Mutating a nanobody against a mussel CS domain protein

The target is a CS domain-containing protein from the mussel Mytilus, and its sequence here may cover just one domain. The site lies mostly on beta strands, where isoleucines and a tyrosine sit among charged and polar residues, with a few loop residues joining in.

Target sequence: MAEKEEYTIPDAITEEISSKIVETYISIPGLEVKWKIPGIGTAELKNNCSVTPTFNTESLEVVAVVKKDNGVEHKYKYTVQKLPGEIIPSECSTKFKDDQITIVLKKANQSSWEVLLQRGLEQAK

Starting nanobody: QLQLVESGGGLVQAGGSMRLSCAASRNIKVYAMGWHRQAPGKQRELVAKIFFRNIDYADSVKGRFTISRDNTKNTVYLQMNSLKVEDTAVYYCAAVKPREDEPYWGQGTQVTVSS

The predicted pose of the binder on its target:
């Protein structure tokens, strides 16, 4: 059964962790992870889920697809066209928990984003 | 340190309603919030959780319980309707920051449902 090719914009919140690190937490209902050793190490996505991050110097995009038992895919896209400052794409990453993605951004400069983040990161328009 | 204080528990007759509250010591907007319960001799089990607009319930409480949050008051609620004797337990508020795995727990509030 085919589902329409629409992307849902997920709920998200961004927090400055340190002078060098910013994290964005994205709600992805139905995202599932597995552990090699319970509670130890990094969680991996289950086979019915995929997450594709793209990081650029001043922008990012994260696409998540969750396949339900009935074969229907729920697709999510989180996009920031212009970040408050530059990031180092090769040092950025994603982490997973059930129902959520954490985007870890490494800032290129140690300038604070705290004031700019009071309004959140801009999403694509 | 995030501190959680539950309130609103007590004795209620089967079929009745009760609302639990969980007051947090700081802003909870970034947290995944939940209610768990533990009956005597049983393991603590998830009852309901909320993260942004994503809400999940245990099958045993679907349609009877409603979780909600008021970020301006740093408070999470559990509205419990159509209570059954098997809902008798200590109810715990839990909060998990997305970057962390270990929850912060409240001290619990007793709910006793009499027949």
């Amino acid at each position: 059964m085919a589902e329409k090719e629409e992307y849902t914009i997920p709920d998200a919140i961004t927090e400055e962790i340190s002078s060098k690190i910013v994290e964005t937490y994205i709600s992805i209902p139905g995202l599932e992870v597995k552990w090699k050793i319970p509670g130890i190490g990094t969680a991996e996505l289950k086979n019915n889920c995929s997450v594709t991050p793209t990081f650029n110097t001043e922008s990012l995009e994260v696409v998540a697809v969750v396949k339900k038992d009935n074969g229907v895919e729920h697709k999510y896209k989180y996009t920031v066209q212009k970040l408050p400052g530059e990031i180092i794409p090769s040092e950025c990453s994603t982490k997973f928990k059930d129902d959520q993605i954490t985007i870890v951004l490494k800032k290129a400069n140690q300038s604070s984003w705290e004031v700019l983040l009071q309004r959140g990161l801009e999403q694509a328009k | 340190q995030l501190q959680l204080v539950e309130s609103g528990g007590g004795l209620v007759q089967a079929g009745g309603s009760m609302r639990l509250s969980c007051a947090a010591s700081r802003n909870i907007k970034v947290y995944a919030m939940g209610w768990h319960r533990q009956a005597p001799g049983k393991q603590r089990e998830l009852v309901a959780k909320i993260f942004f607009r994503n809400i999940d319930y245990a099958d045993s409480v679907k349609g009877r319980f409603t979780i909600s949050r008021d970020n301006t008051k740093n408070t999470v609620y559990l509205q419990m309707n159509s209570l059954k004797v098997e809902d008798t337990a200590v109810y715990y508020c839990a909060a998990v920051k997305p970057r962390e795995d270990e929850p912060y727990w409240g001290q619990g509030t007793q709910v006793t449902v009499s027949s």

Every structure and binding change below comes from a computer model, and none has been measured. Residues are numbered sequentially along each chain, with no antibody numbering scheme.

The nanobody starts with all three binding loops engaged. CDR1 rests on the target's I13 and Y25. CDR2 covers target residues D11 to I13, S27, D99 and Q100, while CDR3 reaches the target's E15, I17, E23, Y25 and K97. Each mutant is built on the running best and compared with it, beginning with this design.

Is K49→N in the binder's CDR2 beneficial, detrimental or neutral?

Prediction: Strongly detrimental. Lysine forms a salt bridge with the target's D99, which the shorter, uncharged asparagine cannot replace. The model finds no reliable placement for this mutant, so whether the bridge itself accounts for the drop is uncertain. K49 stays.

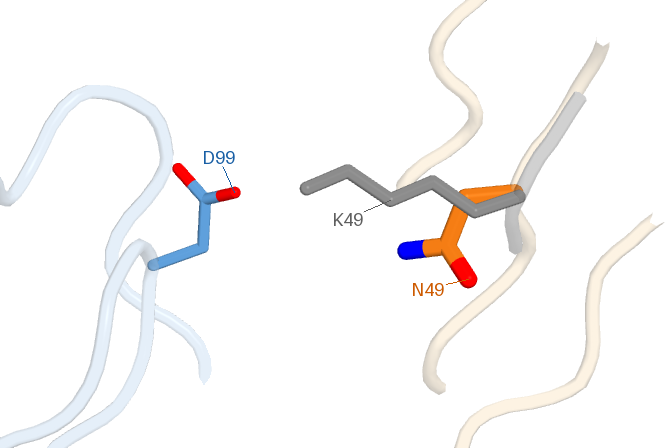
K49→N beside the target's D99, with the old side chain in gray, the new one in orange and target residues in blue. The close-ups each come from a single predicted structure, whose polar contacts are dashed; the text follows the consensus of the predictions, so the two can differ.

Should we expect N54→S in CDR2 to boost binding?

Prediction: No, expect a decline. Asparagine only grazes the target's S27, P29 and D99, and the serine mutant's pose is uncertain. Such light contacts do not explain the loss. N54 is kept.

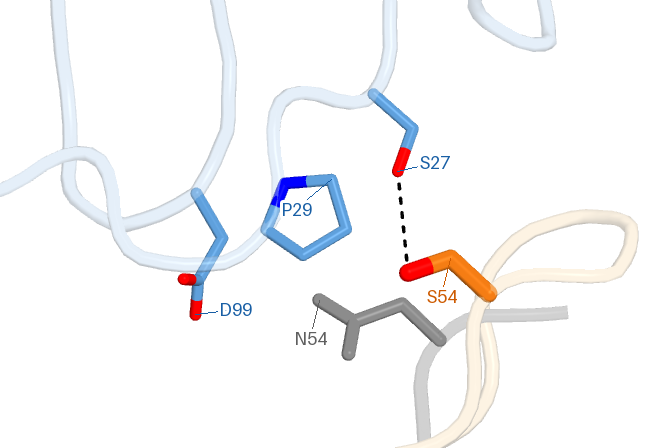
N54→S with the target's S27, P29 and D99.

How does R99→K in CDR3 compare with the running best in affinity?

Prediction: It falls short. Arginine lies against the target's I17, E23 and Y25 and forms a salt bridge with E23. Lysine keeps the charge but yields no dependable pose, which suggests that a positive charge alone does not satisfy this spot. The mutation is dropped.

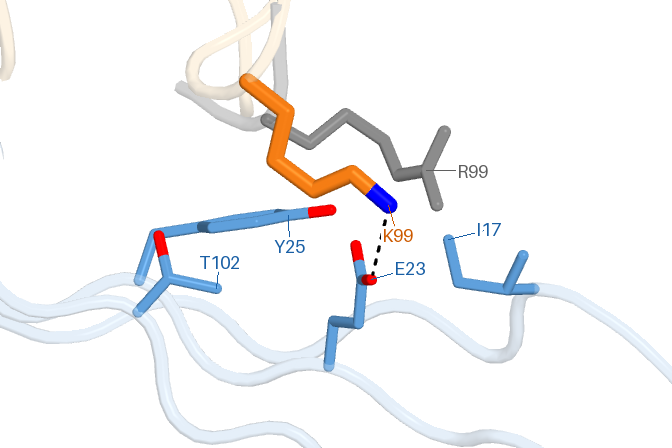
R99→K with the target's I17, E23, Y25 and T102.

Do V96→W and P98→S, both in CDR3, strengthen the binder's hold?

Prediction: No, binding gets much weaker. Valine just brushes the target's K97, while proline rests on the target's Y25 and makes a backbone hydrogen bond to that same lysine. The new contacts cannot be assigned. Either tryptophan's bulk or the loss of proline's rigidity could upset the loop, and neither mutation is kept.

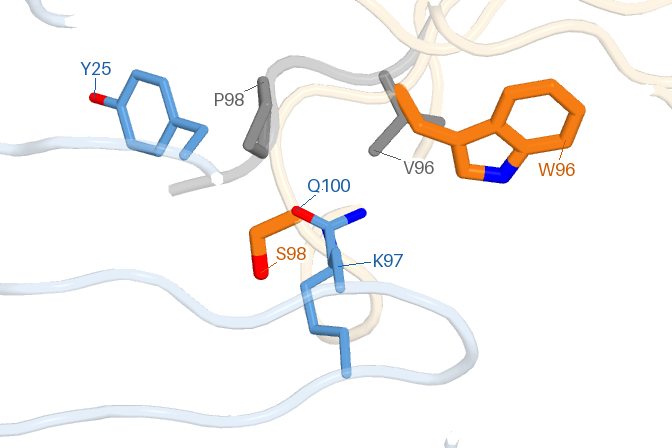
V96→W and P98→S overlaid on the running best's pose, with the target's Y25, K97 and Q100.

Is pairing V30→I in CDR1 with E100→W in CDR3 bad news for binding?

Prediction: Yes, binding suffers. Valine sits against the target's I13 and Y25, and glutamate has a backbone hydrogen bond to the target's K97. Both replacements are larger and may crowd the interface, but there is no trustworthy pose to check and neither can be singled out. Both are set aside.

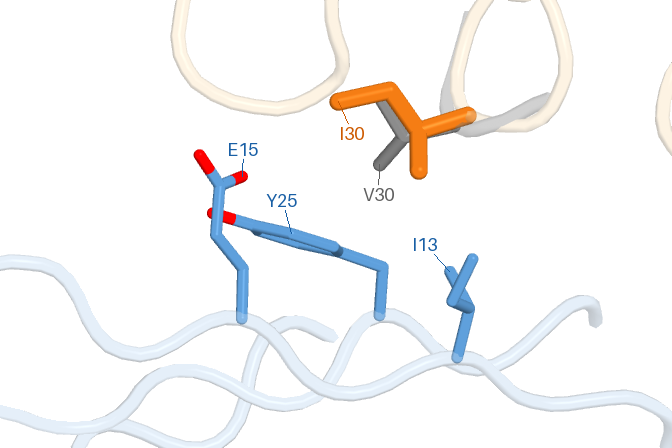
V30→I with the target's I13, E15 and Y25.

What does V30→L alone do to affinity?

Prediction: It lowers it. Leucine is hydrophobic too, but it is longer and branches farther from the backbone. Its placement is unresolved, though a reasonable inference is that compact valine fits better against the target's I13 and Y25. V30 stays.

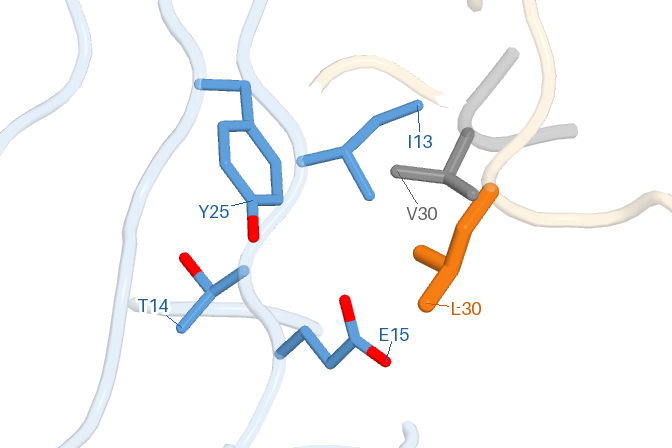
V30→L with the target's I13, T14, E15 and Y25.

Which label suits P98→Q in CDR3: beneficial, detrimental or neutral?

Prediction: Detrimental, by a wide margin. This time the proline changes alone, and again no clear pose emerges. Its ring probably both covers the target's Y25 and holds the loop in shape for the backbone hydrogen bond to the target's K97, jobs that flexible glutamine would do poorly. P98 is retained.

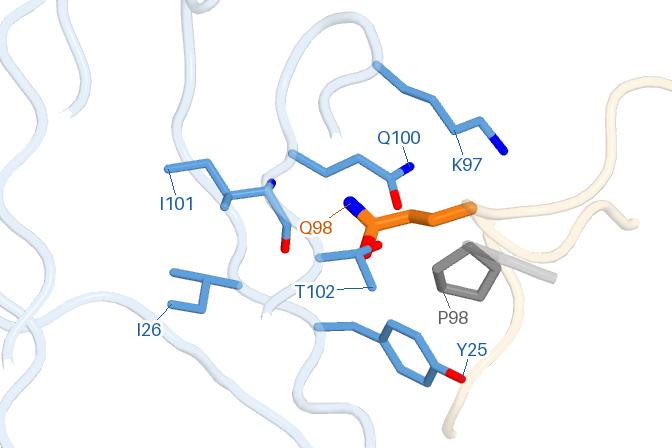
P98→Q overlaid on the running best's pose, with target residues including Y25, K97 and Q100.

Is F52→Y in CDR2 likely to boost binding?

Prediction: No, expect a steep decline. Phenylalanine lies across the target's D11, A12 and I13. Tyrosine adds only a hydroxyl, yet the model can no longer place the binder reliably, perhaps because there is little room for extra length or a buried polar group. The starting design remains the running best.

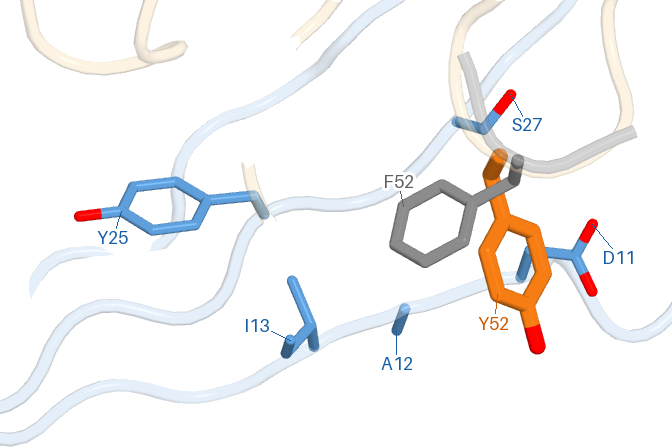
F52→Y overlaid on the running best's pose, with target residues including D11, A12 and I13.

How does F52→L measure up to the running best in affinity?

Prediction: It far outperforms it. Leucine meets the same target residues, D11, A12 and I13, and the binder's neighboring R53 now packs against D11, its salt bridge partner. A smaller, branched hydrophobic side chain may let this part of CDR2 settle more snugly. This mutant becomes the running best.

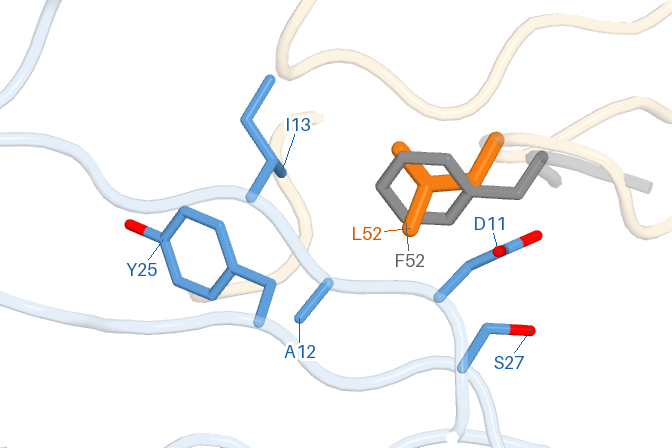
F52→L with the target's D11, A12, I13, Y25 and S27.

Do N54→K in CDR2 and R99→K in CDR3 tighten the binder's grip?

Prediction: No, it loosens greatly. The binder's K54 rests on the target's P29, which asparagine only skimmed. Its K99 keeps the salt bridge to the target's E23 but trades contact with I17 for the target's K95, a like charge. The pose also shifts: the binder's V30 gains contact with target Y25, but R53 loses a backbone hydrogen bond to target D11 and P98 leaves target Q100. That rearrangement may be the cost, though neither mutation can take all the blame. Both are dropped.

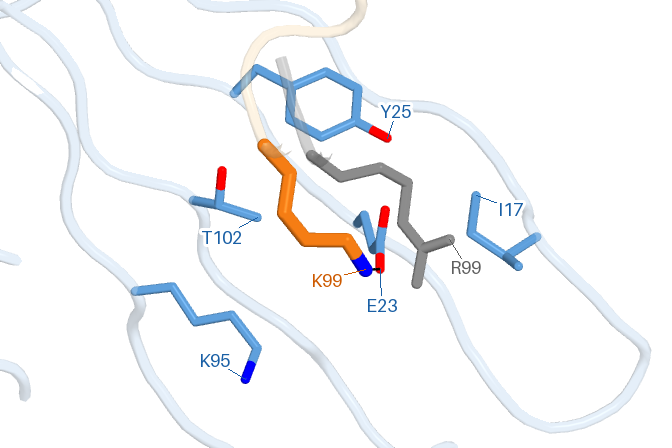
R99→K with the target's I17, E23, Y25, K95 and T102.

Is K97→A in the binder's CDR3 bad news?

Prediction: No, binding is about the same. The salt bridge to the target's E15 disappears, and alanine makes a backbone hydrogen bond to the target's own K97. The binder's V30 gains contact with target Y25, while P98 loses contact with target Q100. Either these changes offset each other or the bridge contributes little. The running best keeps its lysine.

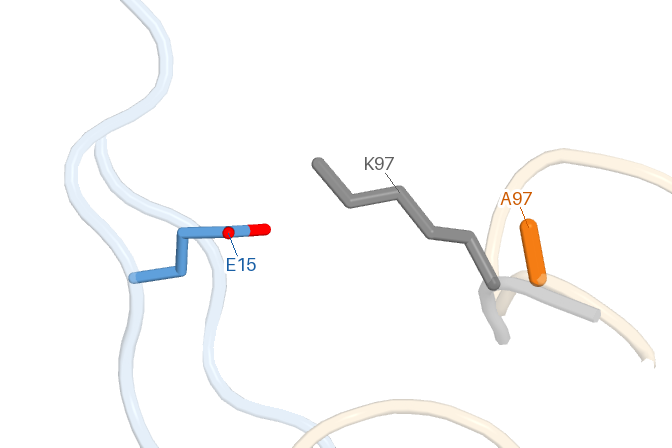
The binder's K97→A beside the target's E15.

What happens to affinity with R99→S in CDR3?

Prediction: It rises. Arginine's contact with the target's I17 and salt bridge to E23 give way to serine's hydrogen bonds with E23 and Y25, plus packing against that tyrosine. The binder's V30 also reaches Y25, and its K97 gains a backbone hydrogen bond to the target's K97, although R53 loses one to target D11. A small polar residue seems to let CDR3 lie closer to the strands. R99→S joins F52→L in the running best.

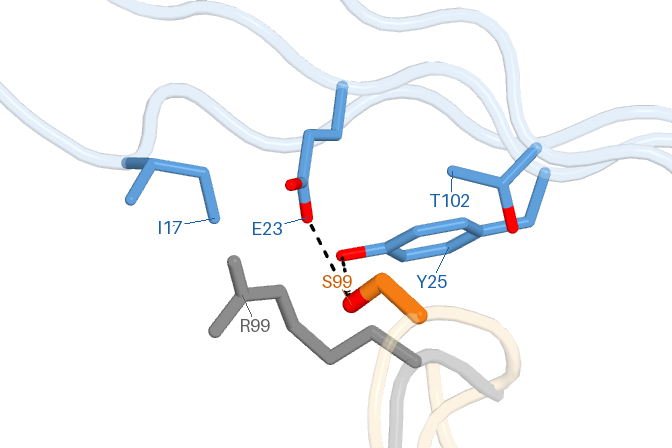
R99→S with the target's I17, E23, Y25 and T102.

Would you call L52→Y in CDR2 beneficial, detrimental or neutral?

Prediction: Severely detrimental. Leucine fits against the target's D11, A12 and I13, whereas tyrosine leaves the pose in doubt. Tyrosine has now fared badly in two backgrounds, supporting the idea that it is too large or too polar here. L52 stays.

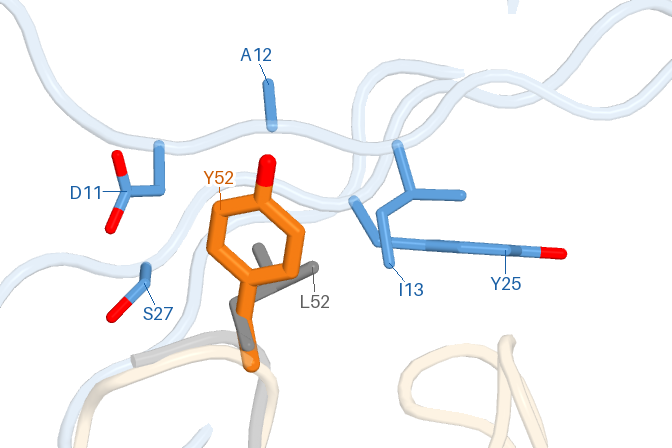
L52→Y with the target's D11, A12, I13, Y25 and S27.

Should we expect a boost from F51→T in CDR2 together with S99→I in CDR3?

Prediction: No, expect binding to fall sharply. Phenylalanine spans the target's Y25, S27 and Q100, an area threonine is probably too small to cover. Isoleucine lacks the hydroxyl that serine can offer the target's E23 and Y25. With no credible pose and two changes at once, either could be responsible. Neither is carried forward.

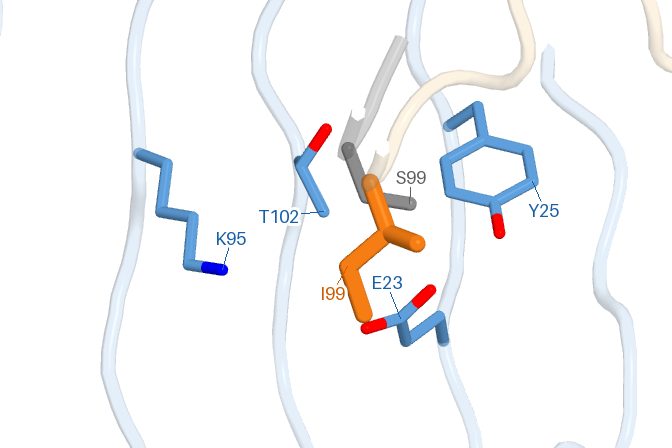
S99→I overlaid on the running best's pose, with the target's E23, Y25, K95 and T102.

How does a mutant with V30→G in CDR1 and D101→K in CDR3 compare in affinity?

Prediction: It falls far short of the running best. Valine now touches the target's I13, E15 and Y25, and glycine has no side chain to fill that space. The binder's D101 lies at the fringe of the target's K97, where a lysine could be repelled. Both explanations are tentative, since the mutant cannot be placed with confidence. The pair is discarded.

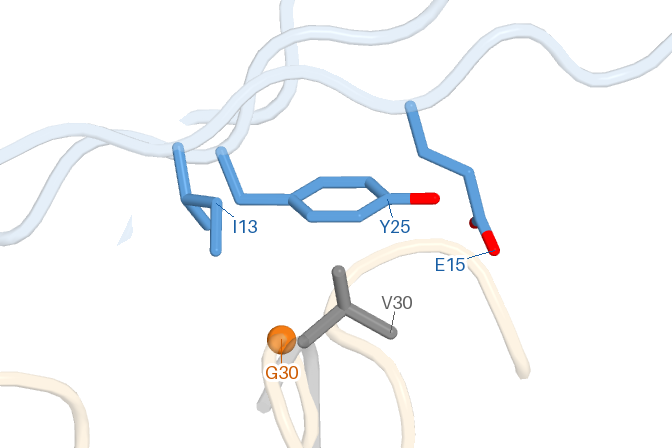
V30→G overlaid on the running best's pose, with the target's I13, E15 and Y25.

Do L52→M in CDR2 and P98→R in CDR3 strengthen the hold on the target?

Prediction: No, it becomes far weaker. Leucine covers the target's D11 to I13, and proline lies against the target's Y25 and Q100 with a backbone hydrogen bond to its K97. The replacements' contacts are unknown. Losing proline is a likely cause, given P98→Q, but methionine's effect is not isolated. The running best is unchanged.

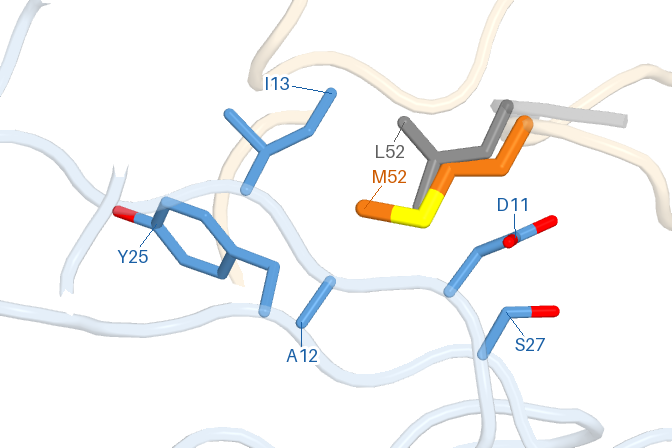
L52→M with the target's D11, A12, I13, Y25 and S27.

Does K29→M in CDR1 spell trouble for binding?

Prediction: No, it is roughly neutral. Lysine and methionine both lean on the target's I13, so this contact probably depends on the nonpolar length of the side chain more than on its charge. K29 stays.

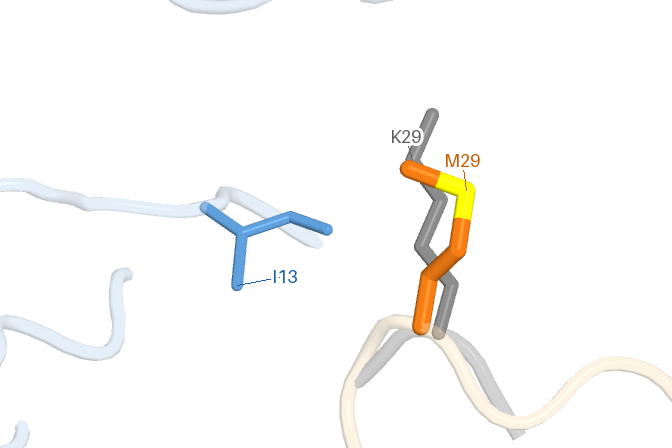
K29→M beside the target's I13.

What do A32→D in CDR1 and D56→N in CDR2 do to affinity?

Prediction: They raise it. Alanine hardly reaches the target's Q100, whereas aspartate hydrogen bonds to it. The binder's D56 sits near the like charge of the target's D99, and asparagine removes that pairing while making only faint contact. The new bond and reduced repulsion may both help, but their shares cannot be separated. The binder's K49 also loses its salt bridge to target D99, so that bridge appears dispensable in this setting. Both mutations are kept.

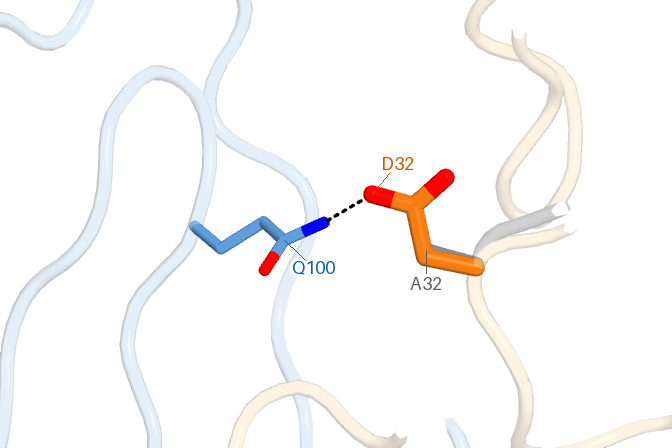
A32→D beside the target's Q100.

The best design of the series carries A32→D, F52→L, D56→N and R99→S. It is predicted to bind far better than the start, and its interface is modelled with confidence.

Final nanobody: QLQLVESGGGLVQAGGSMRLSCAASRNIKVYDMGWHRQAPGKQRELVAKIFLRNINYADSVKGRFTISRDNTKNTVYLQMNSLKVEDTAVYYCAAVKPSEDEPYWGQGTQVTVSS

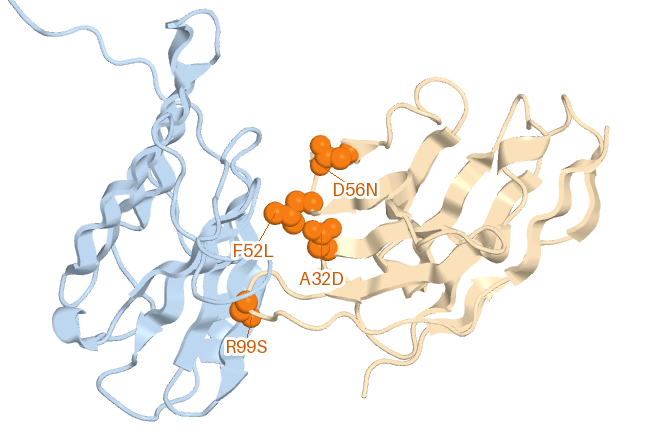
The final complex, with the target in pale blue, the binder in pale orange and side chains that differ from the start as orange spheres.

The predictions favor a binder that covers the target's I13 and Y25 with closely fitting nonpolar side chains: valine at 30, leucine at 52 and proline at 98. Phenylalanine at 51 belongs to the same patch, although it is only changed as part of a pair. Around this core, they favor a small hydrogen-bonding serine at binder position 99, facing the target's E23 and Y25, and the combination of aspartate at 32 near target Q100 with neutral asparagine at 56 near target D99. The binder's R53 pairs with target D11, and CDR3 makes backbone hydrogen bonds to target K97.

Binder positions 29 and 97 look more forgiving, accepting methionine and alanine respectively. The predictions argue against tyrosine at 52, replacing the proline at 98, leucine at 30 and lysine at 99. They also favor keeping the binder's K49 and N54, for reasons the contacts do not fully explain.